Engineer: The target is small ribosomal subunit protein bS20 from Candidatus Doudnabacteria.

Target sequence: MPNTKSAIKAARQNLKRRVANLKTLDGVRKTAKQVRKFAASGDKTEALKALSAAFAALDKAAKKNVIHRNNASRHKSRLTKLVDKTK

Starting nanobody, numbered sequentially like the target: QVQLQESGGGSVQAGGSLRLSCVASGSISSLDFMDWYRQAPGKQRELVAGITRGGSTLYGDFVKGRFTISRDNAKNTVYLQMDSLKPEDTAVYYCAALQSLSPDGAAYYWGHGTQVTVSS

The predicted pose of the binder on its target:
Amino acid sequence: MPNTKSAIKAARQNLKRRVANLKTLDGVRKTAKQVRKFAASGDKTEALKALSAAFAALDKAAKKNVIHRNNASRHKSRLTKLVDKTK
Amino acid sequence: QVQLQESGGGSVQAGGSLRLSCVASGSISSLDFMDWYRQAPGKQRELVAGITRGGSTLYGDFVKGRFTISRDNAKNTVYLQMDSLKPEDTAVYYCAALQSLSPDGAAYYWGHGTQVTVSS
């Protein structure tokens, strides 16, 4: 029989890690949604503020290795182009 | 590969001004965003200012109208005019640039940094 205490501890640690990663990704999703929302409504001033928040969220996610830094850069580029096209 | 070269750093008294410049060179296609970050000893690197290819600007909250970012797209150069400098602005200032790569890629490039020291 495998050691059930060690297996239970490992399962709890994996769950904590998954929850933290999902929270970090949720921060990226929420800030990117705000950028798209304000860009779609033509509110360039608010879109730029949201872009700054999205950059911070993407940097945090990359620093925590939840996403690769190239993935973060790709998202930053897409959002920047969207804001630049506003109006 | 893109290389970034900063210049214009130095020492200044509180209330003074400095103008930072950064030139991008190498294999340049489209620099979607150019920006300035700073890092003081023992602190995390933070965004100071950024400017899009189309000229839209954003600033860190601590700037409060004291700094102005601009760019010359023809020269692949970004500038940071820093006025009303305070001792808390003392840091290494890094230039950064975001380039679009084909067709779904992008990369961020970083300069080596230039020291800004503000004495009281």

Analyst: Every structure and binding outcome here is computed, not measured.

Engineer: What does p.Leu101Pro in the binder's CDR3 do to binding?

Analyst: It leaves predicted binding about unchanged, so the starting design remains the baseline. Neither leucine nor the more rigid proline makes steady contact with the target. Elsewhere, binder Asp32 gains a salt bridge with target Lys81 and binder Ala106 settles against target Arg74, without a clear benefit.

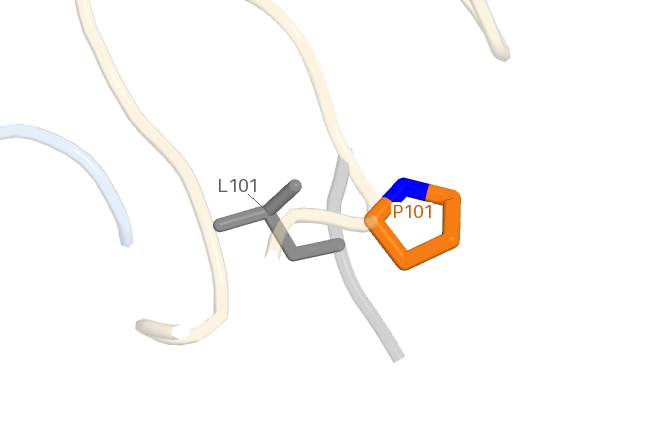
The p.Leu101Pro site, with the old side chain gray, the new one orange and no target residue (blue in close-ups) near enough to draw. Dashes in these pictures mark polar contacts in a single prediction; a bond that most other predictions lack is treated as absent in the text.

Engineer: Does a variant with p.Gly105Arg and p.Tyr108Asp, both in CDR3, outperform the baseline?

Analyst: No, it is predicted to underperform badly, with no reliable bound arrangement. In the baseline, Gly105 grazes target Arg74 and Tyr108 rests against target Lys76. Aspartate offers lysine an opposite charge but gives up the broad ring surface. That may be the cost, though this pair cannot separate the two substitutions.

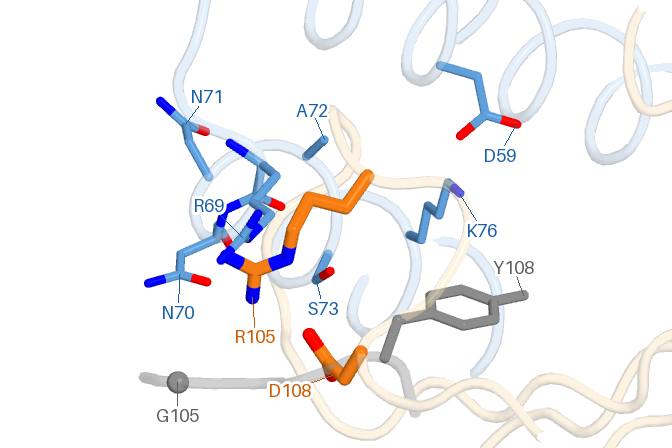
p.Gly105Arg and p.Tyr108Asp overlaid on the baseline pose, near target Asp59, Arg69, Ser73 and Lys76.

Engineer: True or false: the p.Tyr108Trp variant and the baseline bind about equally.

Analyst: False; the variant is predicted to bind far worse and has no convincing placement on the target. Tryptophan is still aromatic, but it is bulkier and lacks the hydroxyl. The fit against target Lys76 may depend on tyrosine's particular shape.

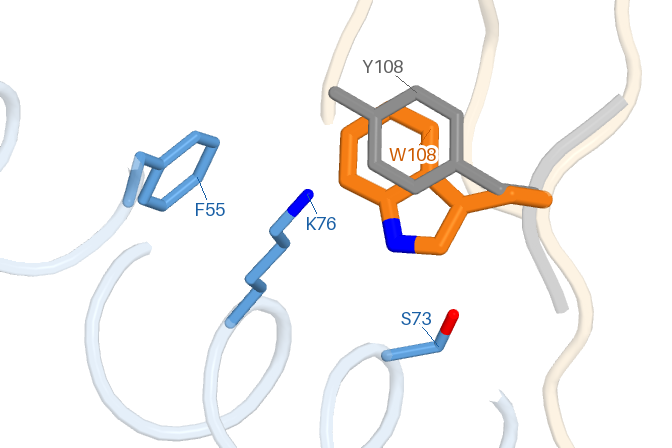
p.Tyr108Trp overlaid on the baseline pose, beside target Phe55, Ser73 and Lys76.

Engineer: Would you expect p.Thr52Leu in CDR2, together with p.Gly105Arg, to destabilise the complex?

Analyst: No, the complex is predicted to be stabilised, and this variant becomes the baseline. Thr52 lies against target Thr80 and Asp84, hydrogen bonding to the latter. Leucine gives up that bond but still touches both and also reaches target Leu48, Leu51 and Val83, a hydrophobic patch suited to its side chain. Arg105, like glycine, only brushes target Arg74.

The binder's framework also joins in: Tyr37 hydrogen bonds to target Lys76, Gln44 meets target Lys63 and Leu47 meets target Phe55. Binder Ser100 loses its hydrogen bond to target Ser77. Leucine looks the likelier contributor, but neither substitution is isolated.

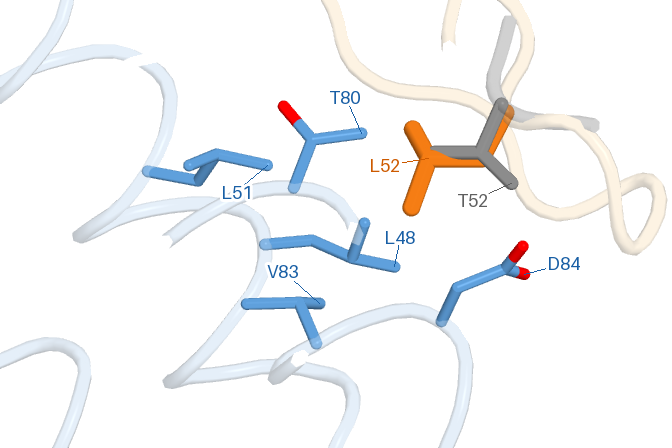
p.Thr52Leu among target Leu48, Leu51, Thr80, Val83 and Asp84.

Engineer: What do p.Phe33Leu in CDR1 and p.Gln99Gly in CDR3 do together?

Analyst: They severely impair predicted binding, leaving no dependable pose. Phe33 sits against target Phe55 and Thr80, where leucine would offer less surface and no aromatic ring. Gln99 has no lasting target contact, though glycine could loosen its loop. Either or both could be responsible.

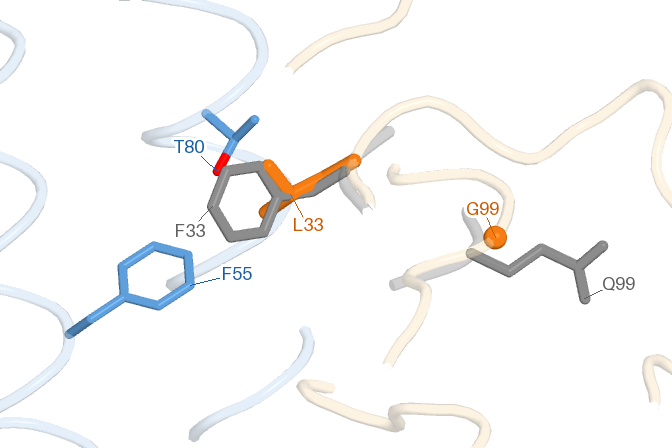
p.Phe33Leu and p.Gln99Gly overlaid on the baseline pose, with target Phe55 and Thr80.

Engineer: Does p.Leu98Gln in CDR3, combined with p.Tyr108Asp, beat the baseline?

Analyst: No, it falls far behind in the predictions, and its position on the target is unresolved. Leu98 nestles against target Ser73, Lys76 and Ser77, and Tyr108 also covers Lys76. Making both polar plausibly removes the packing around that lysine's long carbon chain, although their separate shares are unknown.

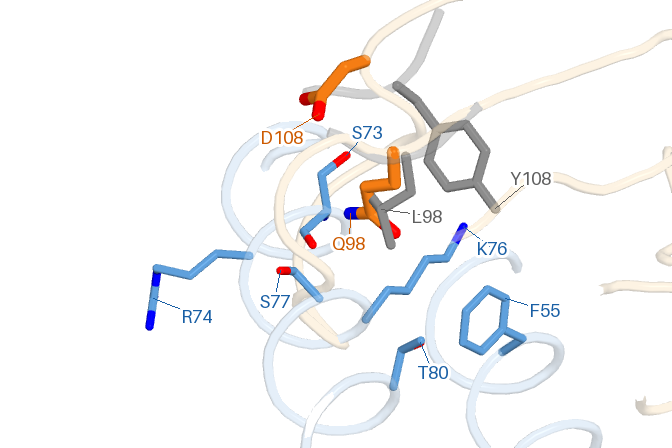
p.Leu98Gln and p.Tyr108Asp overlaid on the baseline pose, near target Phe55, Ser73, Lys76 and Ser77.

Engineer: Suppose I claim that the p.Leu98Asp variant and the baseline bind about equally.

Analyst: False; predicted binding is much worse, with no trustworthy pose. This single substitution shows that position 98 matters in its own right. Despite its polar neighbours, target Ser73, Lys76 and Ser77, the site seems to need nonpolar packing, and partly burying a carboxylate would be costly.

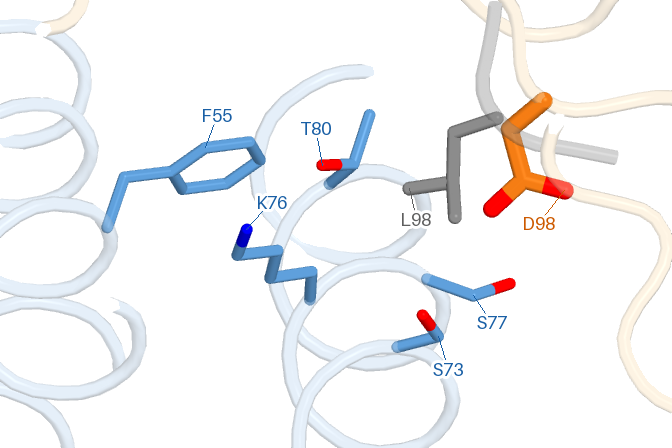
p.Leu98Asp overlaid on the baseline pose, facing target Phe55, Ser73, Lys76, Ser77 and Thr80.

Engineer: Would p.Asp32Asn in CDR1 destabilise the complex?

Analyst: No, the modelled complex is stabilised, and this substitution joins the baseline. Asparagine keeps aspartate's hydrogen bond to target Ser77 and its packing against target Lys81, while binder Tyr108 gains contact with target Phe55. A negative charge is apparently unnecessary here, even beside a lysine. The neutral amide may be easier to bury, but the unchanged local contacts do not establish why it helps.

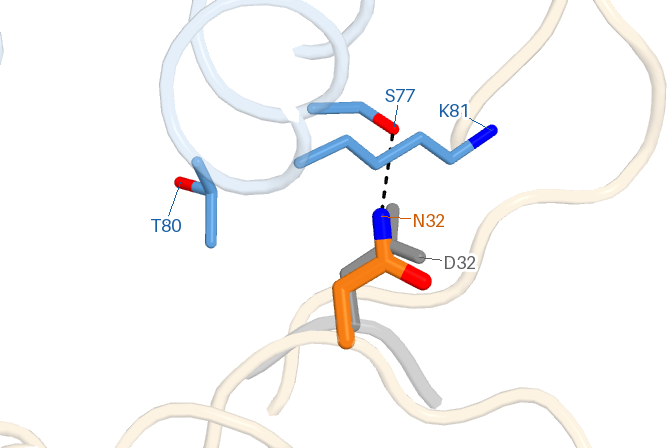
p.Asp32Asn beside target Ser77, Thr80 and Lys81.

Engineer: Explain what p.Phe33Leu does on its own.

Analyst: It sharply impairs predicted binding, and no credible bound arrangement emerges. Leucine preserves hydrophobic character, so that alone appears insufficient. Phenylalanine's flat ring probably fills the space against target Phe55 and Thr80 in a way that a smaller, branched side chain cannot.

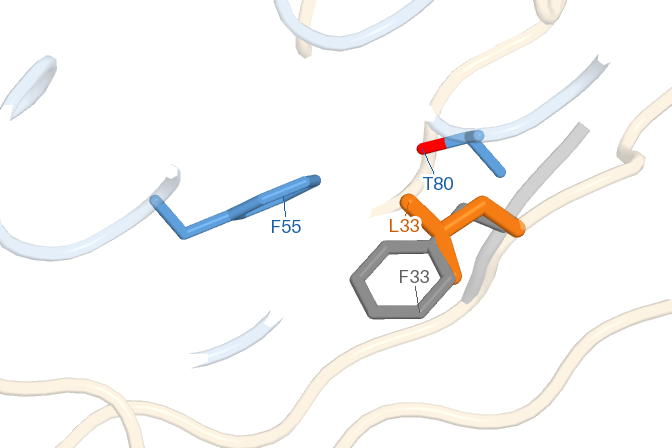
p.Phe33Leu overlaid on the baseline pose, next to target Phe55 and Thr80.

Engineer: Does p.Gln99Gly alone outperform the baseline?

Analyst: No, it is predicted to underperform by a wide margin. Neither residue holds a steady target contact, yet binder Leu52 loses touch with target Leu48, and binder Tyr108 with target Phe55. The effect looks indirect: glycine's backbone freedom may unsettle CDR3 and shift how the binder sits. Each half of the earlier pairing with p.Phe33Leu is therefore damaging alone.

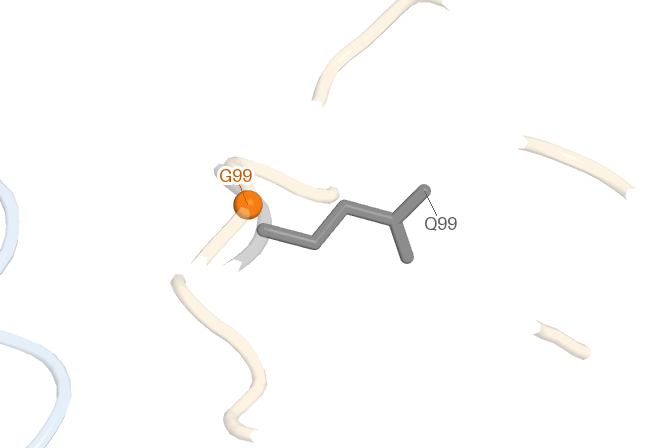
The p.Gln99Gly site, with no target residue close enough to draw.

Engineer: True or false: combining p.Ser56Gly in CDR2 with p.Gln99Gly gives about the same binding as the baseline.

Analyst: False; the variant is expected to bind far worse. Ser56 hydrogen bonds to target Lys44 and leans on target Leu48, whereas glycine loses the bond and only skims Leu48. Position 99 still makes no steady contact. Binder Leu58 also parts from target Leu48, and binder Tyr108 from target Phe55. Since p.Gln99Gly is already very costly alone, the share due to losing serine is unclear.

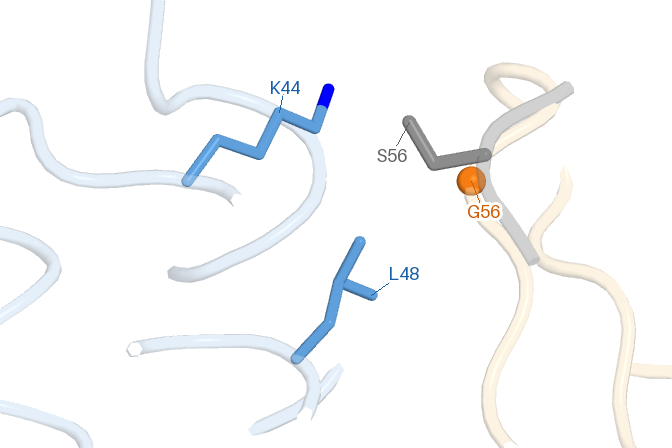
p.Ser56Gly beside target Lys44 and Leu48.

Engineer: Would you expect p.Ser56Leu to destabilise the complex?

Analyst: Yes, the complex is predicted to be greatly destabilised, with no well-defined pose. Leucine might seem a good partner for target Leu48, but it cannot make serine's hydrogen bond to target Lys44 and may crowd the site. A small polar side chain seems the better match.

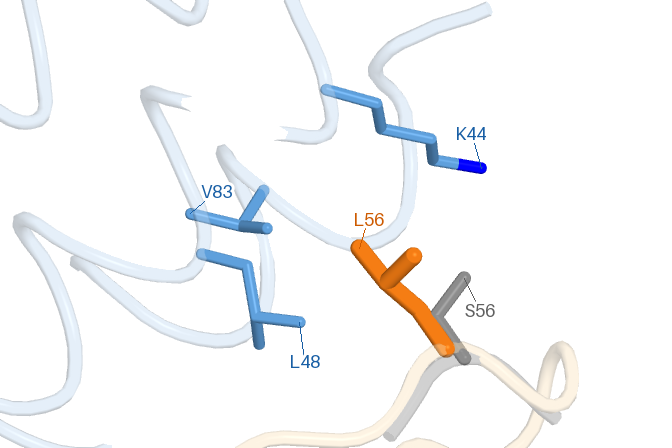
p.Ser56Leu overlaid on the baseline pose, near target Lys44, Leu48 and Val83.

Engineer: How does p.Asn32Ser affect binding?

Analyst: It impairs predicted binding. Serine loses the hydrogen bond to target Ser77 and the packing on target Lys81, making only glancing contact with target Ser77 and Thr80. It is probably too short to do what both aspartate and asparagine manage. Target Arg78 gains a hydrogen bond to the backbone of binder Pro103 and a salt bridge with binder Asp104, but these do not compensate.

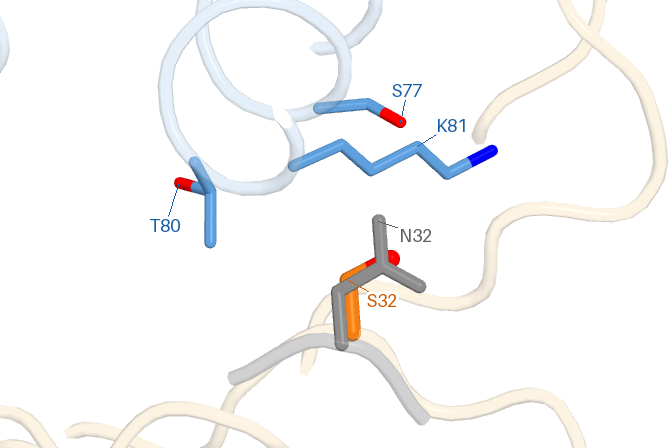
p.Asn32Ser beside target Ser77, Thr80 and Lys81.

Engineer: Does the p.Asp104Glu variant, altered in CDR3, outperform the baseline?

Analyst: No, it underperforms in the predictions. Asp104 just brushes target Arg74, while the longer glutamate forms a salt bridge with target Arg78. However, binder Tyr108 loses its contact with target Phe55. Reaching for the arginine may pull the loop away from more useful packing.

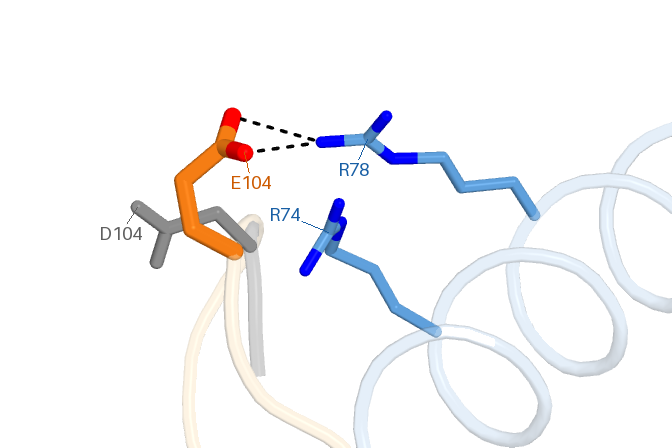
p.Asp104Glu with target Arg74 and Arg78.

Engineer: Is it true that a variant carrying p.Phe33Tyr and p.Leu98Phe binds about as well as the baseline?

Analyst: No; its predicted binding is far worse, and it cannot be placed reliably. Tyrosine adds a hydroxyl where Phe33 meets target Phe55 and Thr80. Phenylalanine adds bulk where Leu98 meets target Ser73, Lys76 and Ser77. Crowding is plausible at either site, but neither substitution can be singled out.

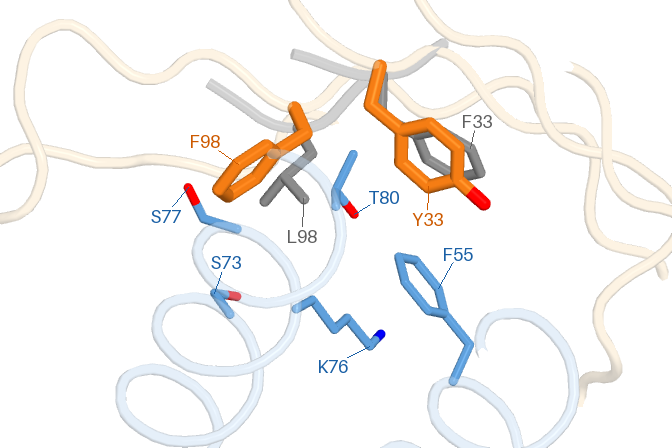
p.Phe33Tyr and p.Leu98Phe overlaid on the baseline pose, facing target Phe55, Ser73, Lys76, Ser77 and Thr80.

Engineer: Would p.Arg53Gly in CDR2 destabilise the complex?

Analyst: Yes, the modelled complex is less stable. Arginine and glycine both make only marginal contact with target Asp84, but the backbone of binder Tyr59 loses its hydrogen bond to target Ser52. Glycine may make CDR2 too flexible, though the local contacts do not explain the loss.

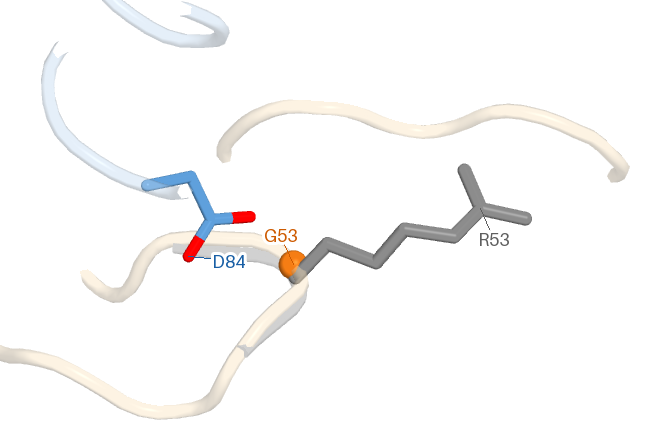
p.Arg53Gly beside target Asp84.

Engineer: Which design comes out best overall?

Analyst: The one carrying p.Asp32Asn, p.Thr52Leu and p.Gly105Arg. It is predicted to bind far better than the starting nanobody, with moderate confidence in its interface.

Its sequence is: QVQLQESGGGSVQAGGSLRLSCVASGSISSLNFMDWYRQAPGKQRELVAGILRGGSTLYGDFVKGRFTISRDNAKNTVYLQMDSLKPEDTAVYYCAALQSLSPDRAAYYWGHGTQVTVSS

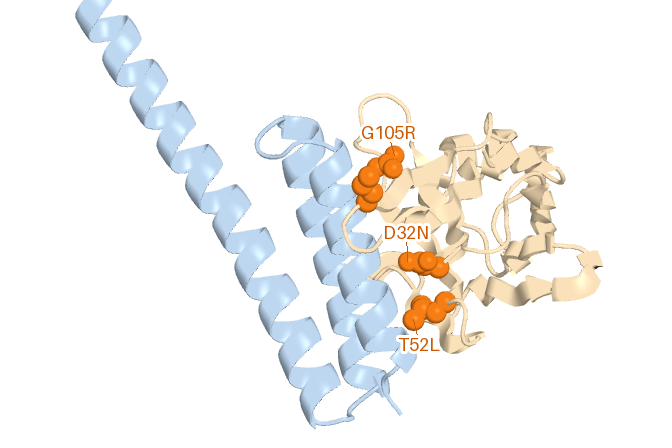
The whole final complex, with the target pale blue, the binder pale orange and side chains that differ from the start as orange spheres.

Engineer: What does this target want from a binder?

Analyst: The predictions favor well-fitted nonpolar packing across its helices. That means binder Phe33 against target Phe55 and Thr80, Leu98 against target Ser73, Lys76 and Ser77, and Tyr108 against target Phe55 and Lys76. Binder Leu52 and Leu58 cover the patch around target Leu48 and Leu51, although the benefit of Leu52 appears only alongside Arg105. The framework extends the interface through Tyr37, Gln44 and Leu47.

Around that packing, they favor neutral hydrogen-bonding groups of the right length: binder Asn32 for target Ser77 and Ser56 for target Lys44. Backbone bonds from binder Gly54 to target Asp84 and from binder Tyr59 to target Ser52 help hold CDR2.

They argue against leucine at binder positions 33 or 56, tryptophan at 108, aspartate at 98 and serine at 32. Glycine at 53 or 99 is also disfavored, even though those positions scarcely meet the target. And although the target is rich in lysine and arginine, none of the variants that gain a salt bridge improves predicted binding, so preserving the packing comes first.